The target, glutathione S-transferase U3 from Arabidopsis thaliana: MAEKEEGVKLIGSWASPFSRRVEMALKLKGVPYDYLDEDYLVVKSPLLLQLNPVYKKVPVLVHNGKILPESQLILEYIDQTWTNNPILPQSPYDKAMARFWAKFVDEQVTMIGLRSLVKSEKRIDVAIEEVQELIMLLENQITGKKLFGGETIGFLDMVVGSMIPFCLARAWEGMGIDMIPEEKFPELNRWIKNLKEIEIVRECIPDREKHIEHMMKIVGRIKAV

The starting design, a minibinder of 63 residues: PSLEELAEEAFDLIESDAPEDEVEAALRAIAAELAASDPDDPDSKYYKFVLLFLSYIWFEIGR

This is the structural model for those sequences.
């Protein structure tokens, strides 16, 4: 027990959804860890570049000197290493489908909003519709469930929660757009409320006002020339 | 190149996991074009929001 908890360090960023989900998993498992917050908007730290030279991104978990990048892989590592409060479902099919939807969120939902803004000929209403079509698939998946993990927070709750309501939706909100309106997504909004009742979620998600303010300032930090 | 062309190039680089210096250069090119544009132009306002999303994805989102 002490050896498993000794030497756990998380290198992350307070504003990164990928870092937030890893911190949630560590807290759920009750694993003590040292957290190092990277502010790399301009310059990445030498430590981060050393630990993740391939992608040079947070989060990075260091456990007993072993370095792990990639938040979804880190979540699975945490779940396999500490077996209390399981994060992934037990059945092989349910586990595979959790991974499928997690991949969909991180790869497709993340990129569709950006693609739509760039390629919709400045039709923001078209961009909104394209994003909401993908979010509707998640609405269907949560219908009839308290959480994606069932009665307790699980893998897909951590992946979807960190990325959608507590990151991407906030970026749209900063532009004056409610991407997940109650009228269209009643089940996801109920799910978001359920998530906010969980202490580790409240502890790990960024302060809403600070997070949106940070996003809105990032353009000014990209200097011309 | 137009703001639209610069934004498409930056997005394609981000989507393909291009080297960070190439992505940063593409984002700076958008910023430079916006700085040279009329800030009251609707296209300039729109691509400021596009730059916000591209920049956040590149700088903050992680993996």

The site was a largely helical surface of the target, lined by nonpolar residues such as Leu114, Leu117, Trp172, Met175, Met215 and Ile218, with Lys44, Arg115, Lys122 and Lys223 supplying positive charge. The binder laid its third helix along this surface, while its first helix met the stretch around target Arg115 and its second reached target Lys44 and Lys223. All structures and effects on binding described here were computed predictions, not laboratory measurements.

Each step introduced one or more mutations into the parent sequence, the best binder up to that point, and was judged against it.

## Step 1: Positions 8, 51 and 59

The mutations were Glu8 to Ala in the first helix, and Leu51 to His and Phe59 to Thr in the third. Glu8 had rested on target Val118, Leu51 on target Val219, and Phe59 on target Leu41 and Ile222. Predicted binding was about the same, and the parent sequence stayed. Ala8 and His51 only grazed the target, but Thr59 retained a backbone hydrogen bond to target Tyr40. A new salt bridge from binder Asp17 to target Lys57 may have offset the lost packing.

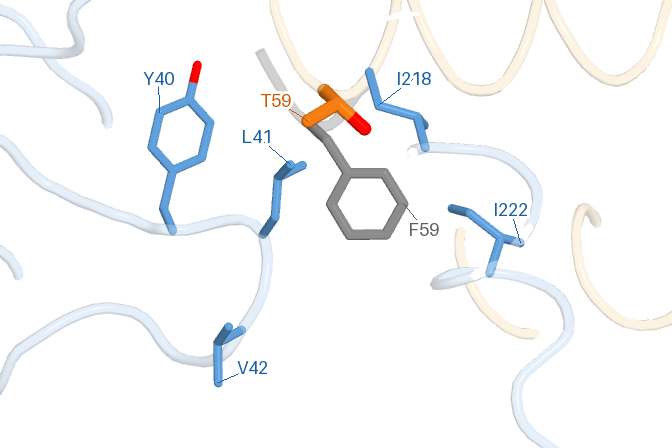
Phe59 to Thr near target Tyr40, Leu41 and Ile218, with the old side chain gray, the new one orange and target residues blue. Each close-up shows one of several predicted models, with close polar atoms joined by dashes; the text follows the consensus of the predictions, so the two can differ.

## Step 2: Position 46

Tyr46 to Phe removed the hydroxyl from a third-helix residue that packed against target Lys122 and hydrogen-bonded to the backbone of target Leu117. The mutation was expected neither to help nor to hurt, and was not kept. Phe46 lay against both residues, suggesting that the ring could serve without the hydrogen bond.

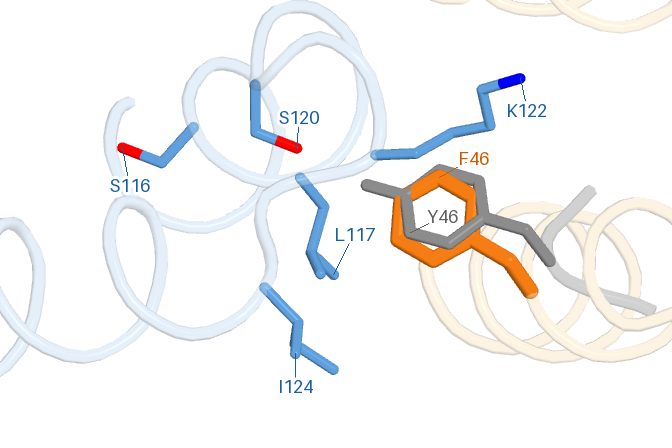
Tyr46 to Phe beside target Leu117, Lys122 and Ile124.

## Step 3: Position 20

Glu20 to Asp shortened a second-helix side chain that formed a salt bridge with target Lys44. There was no clear predicted gain or loss, so Glu20 remained. Asp20 lost the bridge and merely brushed target Lys56, implying that this charge pair was dispensable here.

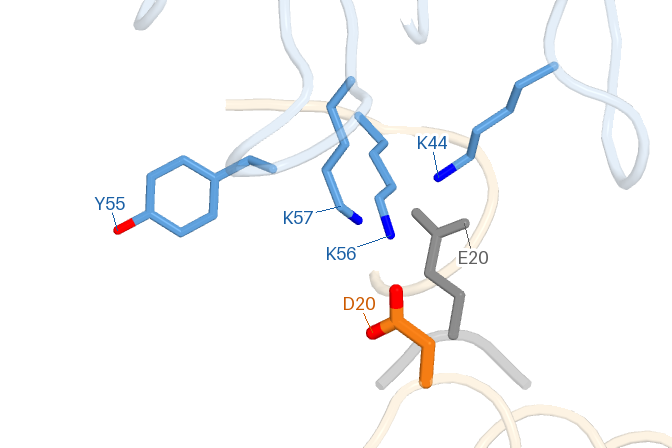
Glu20 to Asp near target Lys44 and Lys56.

## Step 4: Positions 7, 46 and 61

Ala7 to Val, Tyr46 to Leu and Ile61 to Tyr came together. Ala7 had skimmed target Val118, Tyr46 had held target Leu117 and Lys122, and Ile61, near the end of the third helix, had met target Pro17 and Phe18. The result was a large predicted loss, and the variant was discarded. It could not be placed reliably on the target, leaving no contacts to show which mutation was responsible.

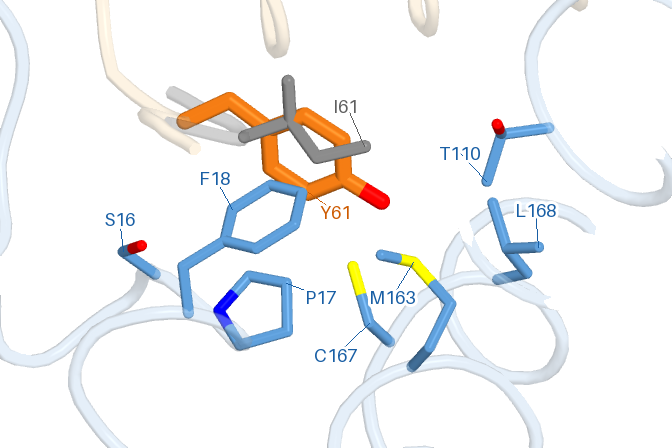
Ile61 to Tyr with target Pro17, Phe18 and Met163.

## Step 5: Position 60

Glu60 to Asn removed a charge late in the third helix, where the glutamate hydrogen-bonded to target His214. The variant was expected to bind about as well as the parent sequence, which was retained. Asn60 bonded to target Ser16 and leaned on target Phe18, perhaps trading one polar contact for another of similar worth.

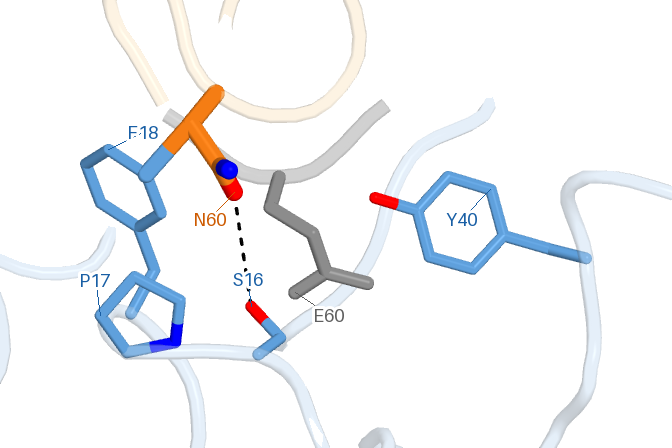
Glu60 to Asn near target Ser16 and Phe18, with the old binder laid onto the new pose.

## Step 6: Position 56

Tyr56 to Gln replaced a third-helix aromatic residue that packed against target Cys167, Met215 and Ile218 and hydrogen-bonded to target His211 and the backbone of target Ala15. This was predicted to boost binding, and the variant became the parent sequence. Gln56 touched target Met215 and bonded to its backbone. These sparser local contacts do not explain the gain, though new salt bridges elsewhere, from binder Asp17 and Glu24 to target Lys57 and Arg221, may have contributed.

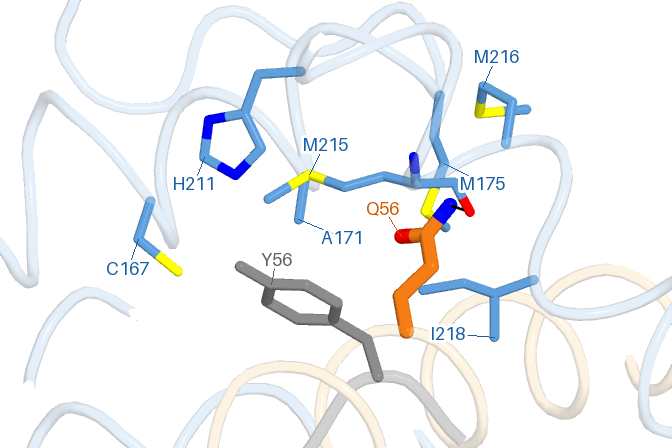
Tyr56 to Gln among target Cys167, His211, Met215 and Ile218.

## Step 7: Position 52

Leu52 to Phe enlarged a side chain midway along the third helix that lay on target Met175, Met216 and Val219. Predicted binding hardly moved, and Leu52 stayed. The ring additionally reached target Ala171 and Met215, but binder residues 53, 59 and 61 lost some packing, possibly cancelling the benefit.

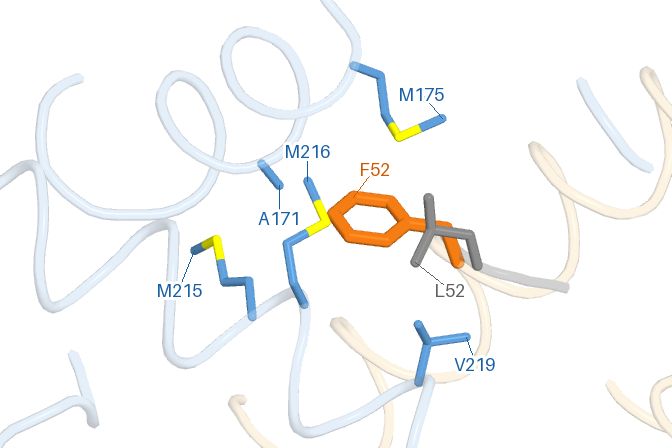
Leu52 to Phe against target Ala171, Met175, Met215 and Met216.

## Step 8: Positions 14, 49, 55 and 56

This step combined Ile14 to Val, Phe49 to Met, Ser55 to Met and Gln56 to Trp. Ile14 and Ser55 had scarcely reached the target, Phe49 had covered target Leu117, Ile124, Met175 and Ile177, and Gln56 had engaged target Met215. The set was predicted to be neutral and was dropped. Met55 and Trp56 added nonpolar packing, while Met49 gave up target Ile177. Salt bridges lost from binder Asp17, Glu20 and Glu24 may have balanced the additions.

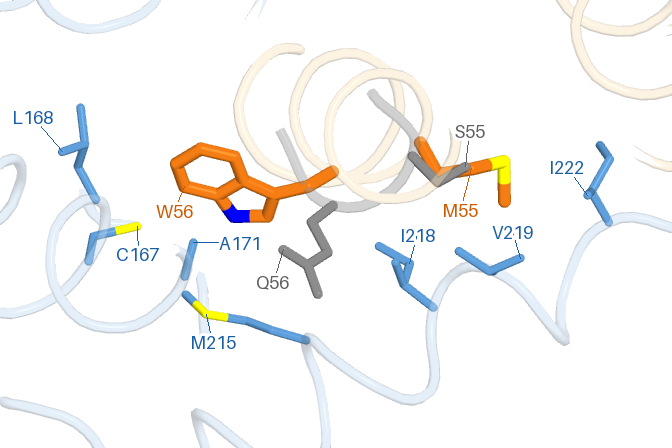
Gln56 to Trp and Ser55 to Met with target Cys167, Met215, Ile218 and Ile222.

## Step 9: Positions 11, 28 and 61

Phe11 to Glu, Arg28 to Met and Ile61 to Trp altered all three helices. Phe11 had lain on target Leu114, Arg115 and Val118, Arg28 had bonded to the backbone of target Ile222, and Ile61 had sat among target Phe18, Met163 and their neighbors. The variant was expected to be a far weaker binder and was set aside. No dependable pose emerged. A charge on the nonpolar patch under residue 11, or crowding by Trp61, could be responsible, but neither was tested alone.

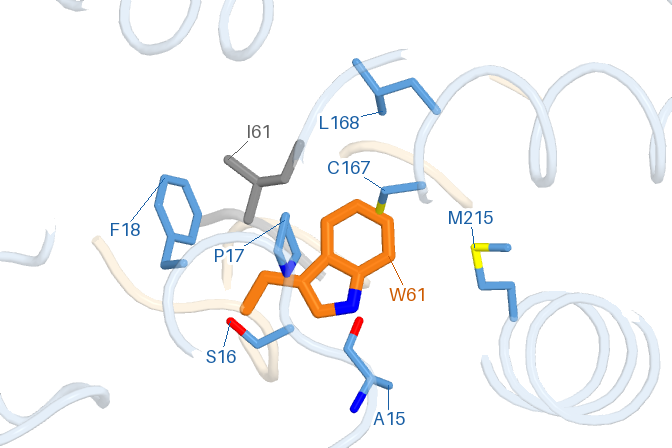
Ile61 to Trp with target Pro17, Phe18, Cys167 and Leu168.

## Step 10: Positions 48, 52 and 53

The third helix received Lys48 to Asp, Leu52 to Phe and Phe53 to Met. Lys48 had lacked a steady partner, Leu52 had touched target Met175, Met216 and Val219, and Phe53 had filled a patch including target Leu114, Leu117 and Trp172. Together they gave a predicted gain and were carried forward. Asp48 formed a salt bridge with target Lys223, Phe52 extended to target Gly174 and Met215, and Met53 retained much of the old packing. The charge reversal plausibly suited this basic edge of the site, although its share was not isolated.

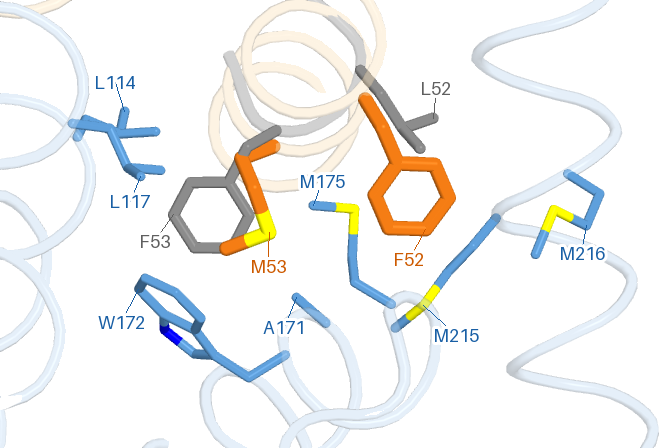
Phe53 to Met and Leu52 to Phe among target Leu117, Trp172, Met175 and Met215.

## Step 11: Positions 43, 56 and 59

Next came Asp43 to Glu, Gln56 to Tyr and Phe59 to Tyr. Asp43 had paired with target Lys122, Gln56 had met target Met215 and Ile218, and Phe59 had touched target Tyr40, Ile218 and Ile222. Expected binding was essentially unchanged, and none was adopted. Tyr56 regained its hydrogen bond to target His211, but Glu43 lost the salt bridge and Tyr59 left target Tyr40, so opposing effects may have cancelled.

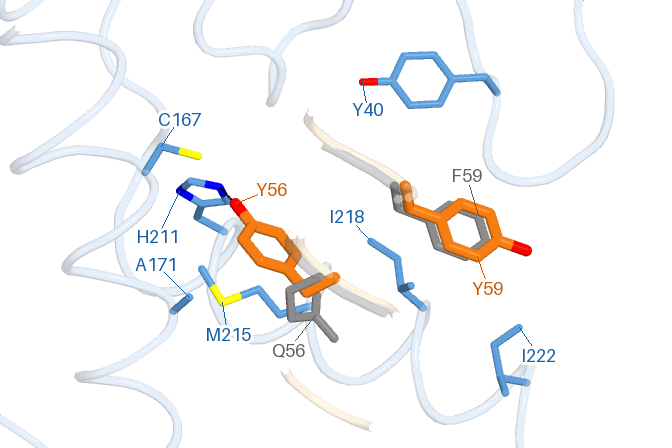
Gln56 to Tyr and Phe59 to Tyr near target Tyr40, His211 and Ile218.

## Step 12: Position 55

Ser55 to Tyr put a ring where serine had made only glancing contact with target Ile218, Val219 and Ile222. The predicted effect was negligible, and serine stayed. Tyr55 packed against those residues and hydrogen-bonded to target Arg221. Binder Arg28 and Ala31 lost contacts with target Ile222, suggesting that the ring competed with the second helix.

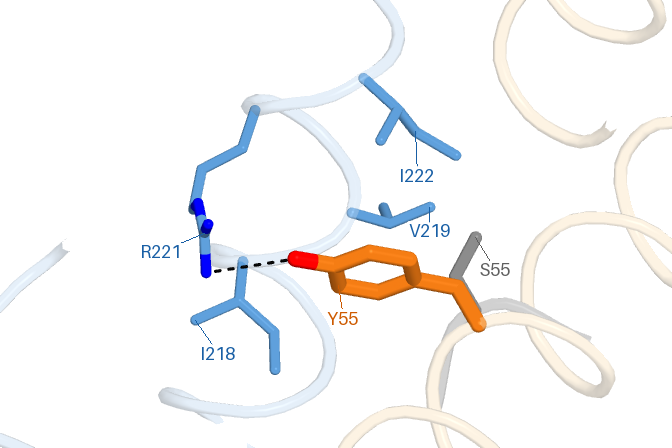
Ser55 to Tyr beside target Ile218, Val219, Arg221 and Ile222.

## Step 13: Positions 52, 54, 55 and 63

Phe52 to Trp, Leu54 to Thr and Arg63 to Tyr accompanied Ser55 to Tyr. Phe52 had nestled among target Met175, Met215 and Met216, Leu54 had touched target Leu114, and Ser55 had made little contact. The terminal Arg63 had hydrogen-bonded to target Tyr40, Val42 and Lys44. The combination was predicted to diminish binding greatly and was rejected. Its placement on the target was uncertain. Since Tyr55 alone had been tolerated, the loss probably involved the other mutations or their interplay with it.

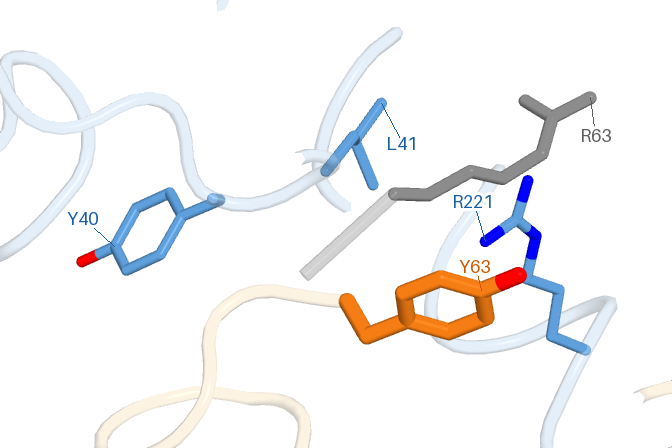
Arg63 to Tyr near target Tyr40, Leu41 and Arg221, with the old binder laid onto the new pose.

## Step 14: Positions 20, 44, 56 and 62

The mutations were Glu20 to Asp, Ser44 to Thr, Gln56 to Tyr and Gly62 to Met. Glu20 had paired with target Lys44, binder Ser44 had made no lasting contact, Gln56 had bonded to target Met215, and the Gly62 backbone to target Lys57. A slight predicted gain made this the new parent sequence. Asp20 kept the salt bridge, and Thr44 remained unengaged. Tyr56 reached target Cys167, Ala171 and His211, while Met62 kept the backbone bond and added packing on target Met111. The broader packing may have helped, but no single mutation could be credited.

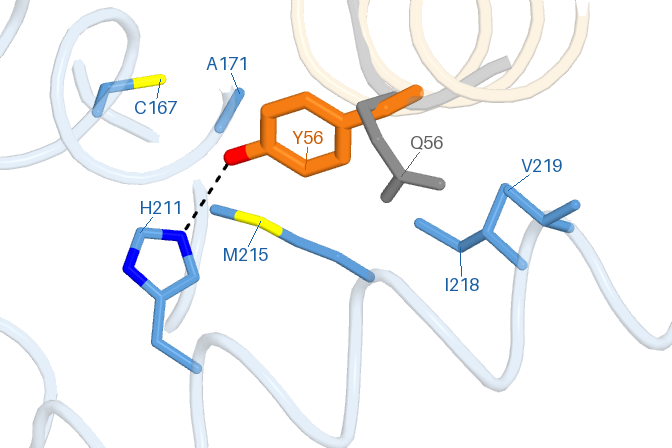
Gln56 to Tyr among target Cys167, Ala171, His211 and Met215.

## Step 15: Position 52

Phe52 to Leu removed the ring lying on target Ala171, Met175, Met215, Met216 and Val219. The reversal was expected to hurt, so phenylalanine stayed. Leu52 fell short of target Ala171, and binder Tyr46, Phe49 and Tyr56 each lost some packing. Because the two residues had been about equal in step 7, the ring's advantage apparently depended on the surrounding sequence.

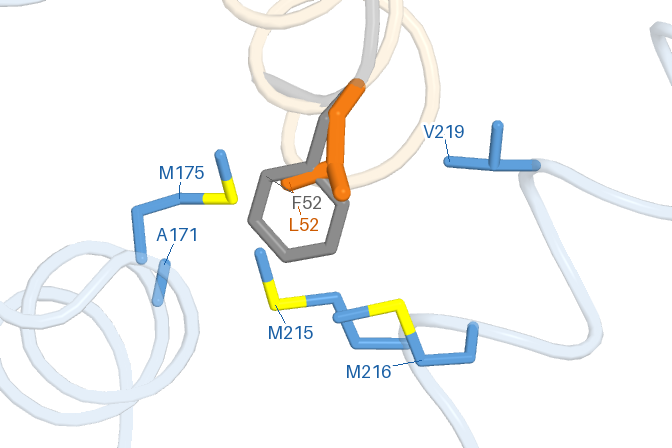
Phe52 to Leu against target Ala171, Met175, Met216 and Val219.

## Step 16: Positions 20, 43, 55 and 57

Asp20 to Glu, Asp43 to Trp, Ser55 to Ile and Ile57 to Gln were combined. The aspartates had paired with target Lys44 and Lys122, Ser55 had grazed the patch around target Val219, and Ile57 had rested on target Leu114. Predicted binding stayed level, and the parent sequence stood. Ile55 gained packing and Gln57 bonded to the backbone of target Thr110, perhaps compensating for salt bridges lost at binder positions 43 and 24.

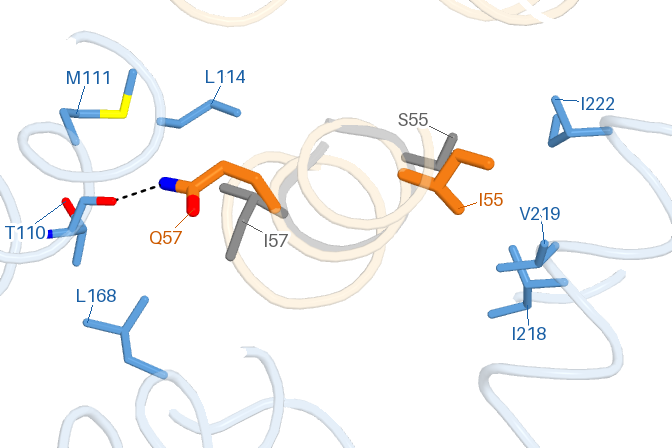
Ile57 to Gln and Ser55 to Ile with target Thr110, Leu114, Val219 and Ile222.

## Step 17: Position 55

Ser55 to Tyr was repeated in the current parent sequence, where serine still only brushed target Ile218, Val219 and Ile222. The variant was expected to be a weaker binder and was not kept. The ring packed as in step 12 but made no hydrogen bond to target Arg221, and binder Glu24 and Arg28 lost their bonds to that residue. Disturbing the second helix may have cost more than the packing returned.

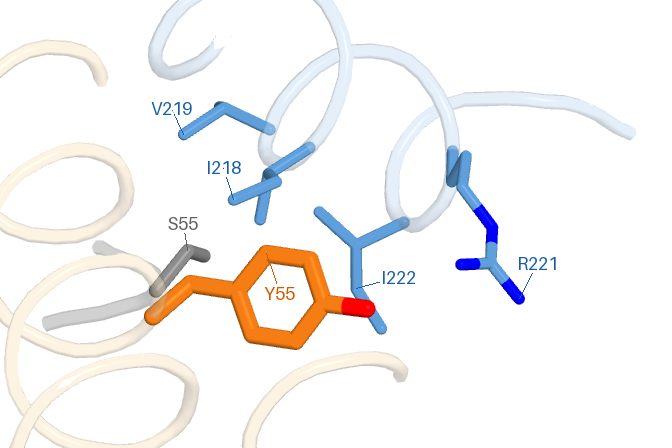
Ser55 to Tyr with target Ile218, Val219, Arg221 and Ile222.

## Step 18: Positions 47, 49, 53 and 61

This step joined Tyr47 to Trp, Phe49 to Glu, Met53 to Ile and Ile61 to Tyr. Tyr47 had leaned on target Lys122, Phe49 and Met53 had shared the patch around target Leu117 and Trp172, and Ile61 had met target Pro17, Phe18, Thr110 and Met163. The outcome was a predicted loss, leaving the parent sequence in place. Trp47, Ile53 and Tyr61 all found packing, but Glu49 retained only target Met175. A carboxylate on this nonpolar surface was a likely, though unisolated, cause.

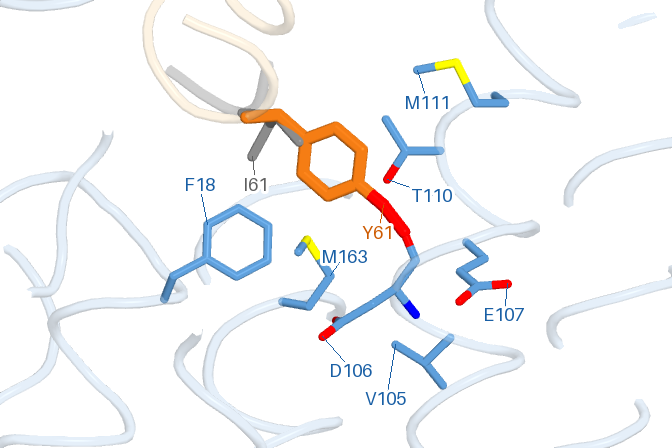
Ile61 to Tyr near target Phe18, Asp106, Thr110 and Met163.

## What the target favored

The best design overall was that of step 14: PSLEELAEEAFDLIESDAPDDEVEAALRAIAAELAASDPDDPDTKYYDFVLFMLSYIWFEIMR

It differed from the start by Glu20 to Asp, Ser44 to Thr, Lys48 to Asp, Leu52 to Phe, Phe53 to Met and Gly62 to Met, and was expected to be a far stronger binder, with a confidently modelled interface.

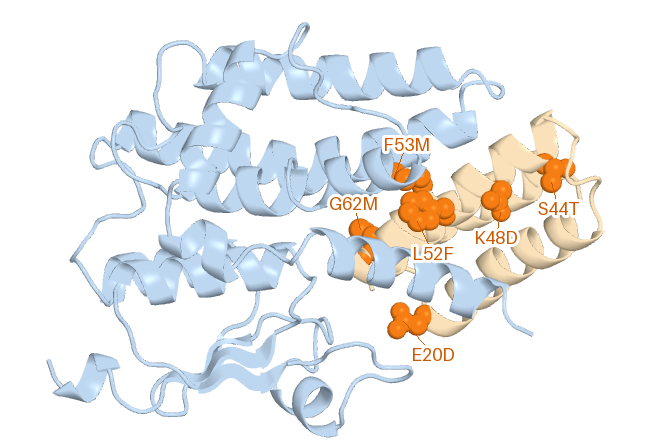
The final complex, with the target pale blue, the binder pale orange and side chains that differ from the start as orange spheres.

The predictions favored a broad nonpolar face on the binder's third helix. Phe49, Phe52 and Met53 covered the surface spanning target Leu117, Trp172 and Met216, with Ile61 against target Phe18 and, from the first helix, Phe11 against target Leu114. Position 46 accepted tyrosine or phenylalanine, while the merit of glutamine or tyrosine at 56 appeared to depend on context. Around this core, the favored design set acidic residues at 15, 20, 24, 43 and 48 opposite target Arg115, Lys44, Arg221, Lys122 and Lys223, although some of these bridges could be lost without a net penalty.

Extra contact alone was often unrewarded, and nothing tried at position 55 improved on serine. The predictions also cautioned against glutamate at 11 or 49 and large aromatic residues at 61, with the reservation that these appeared only alongside other mutations.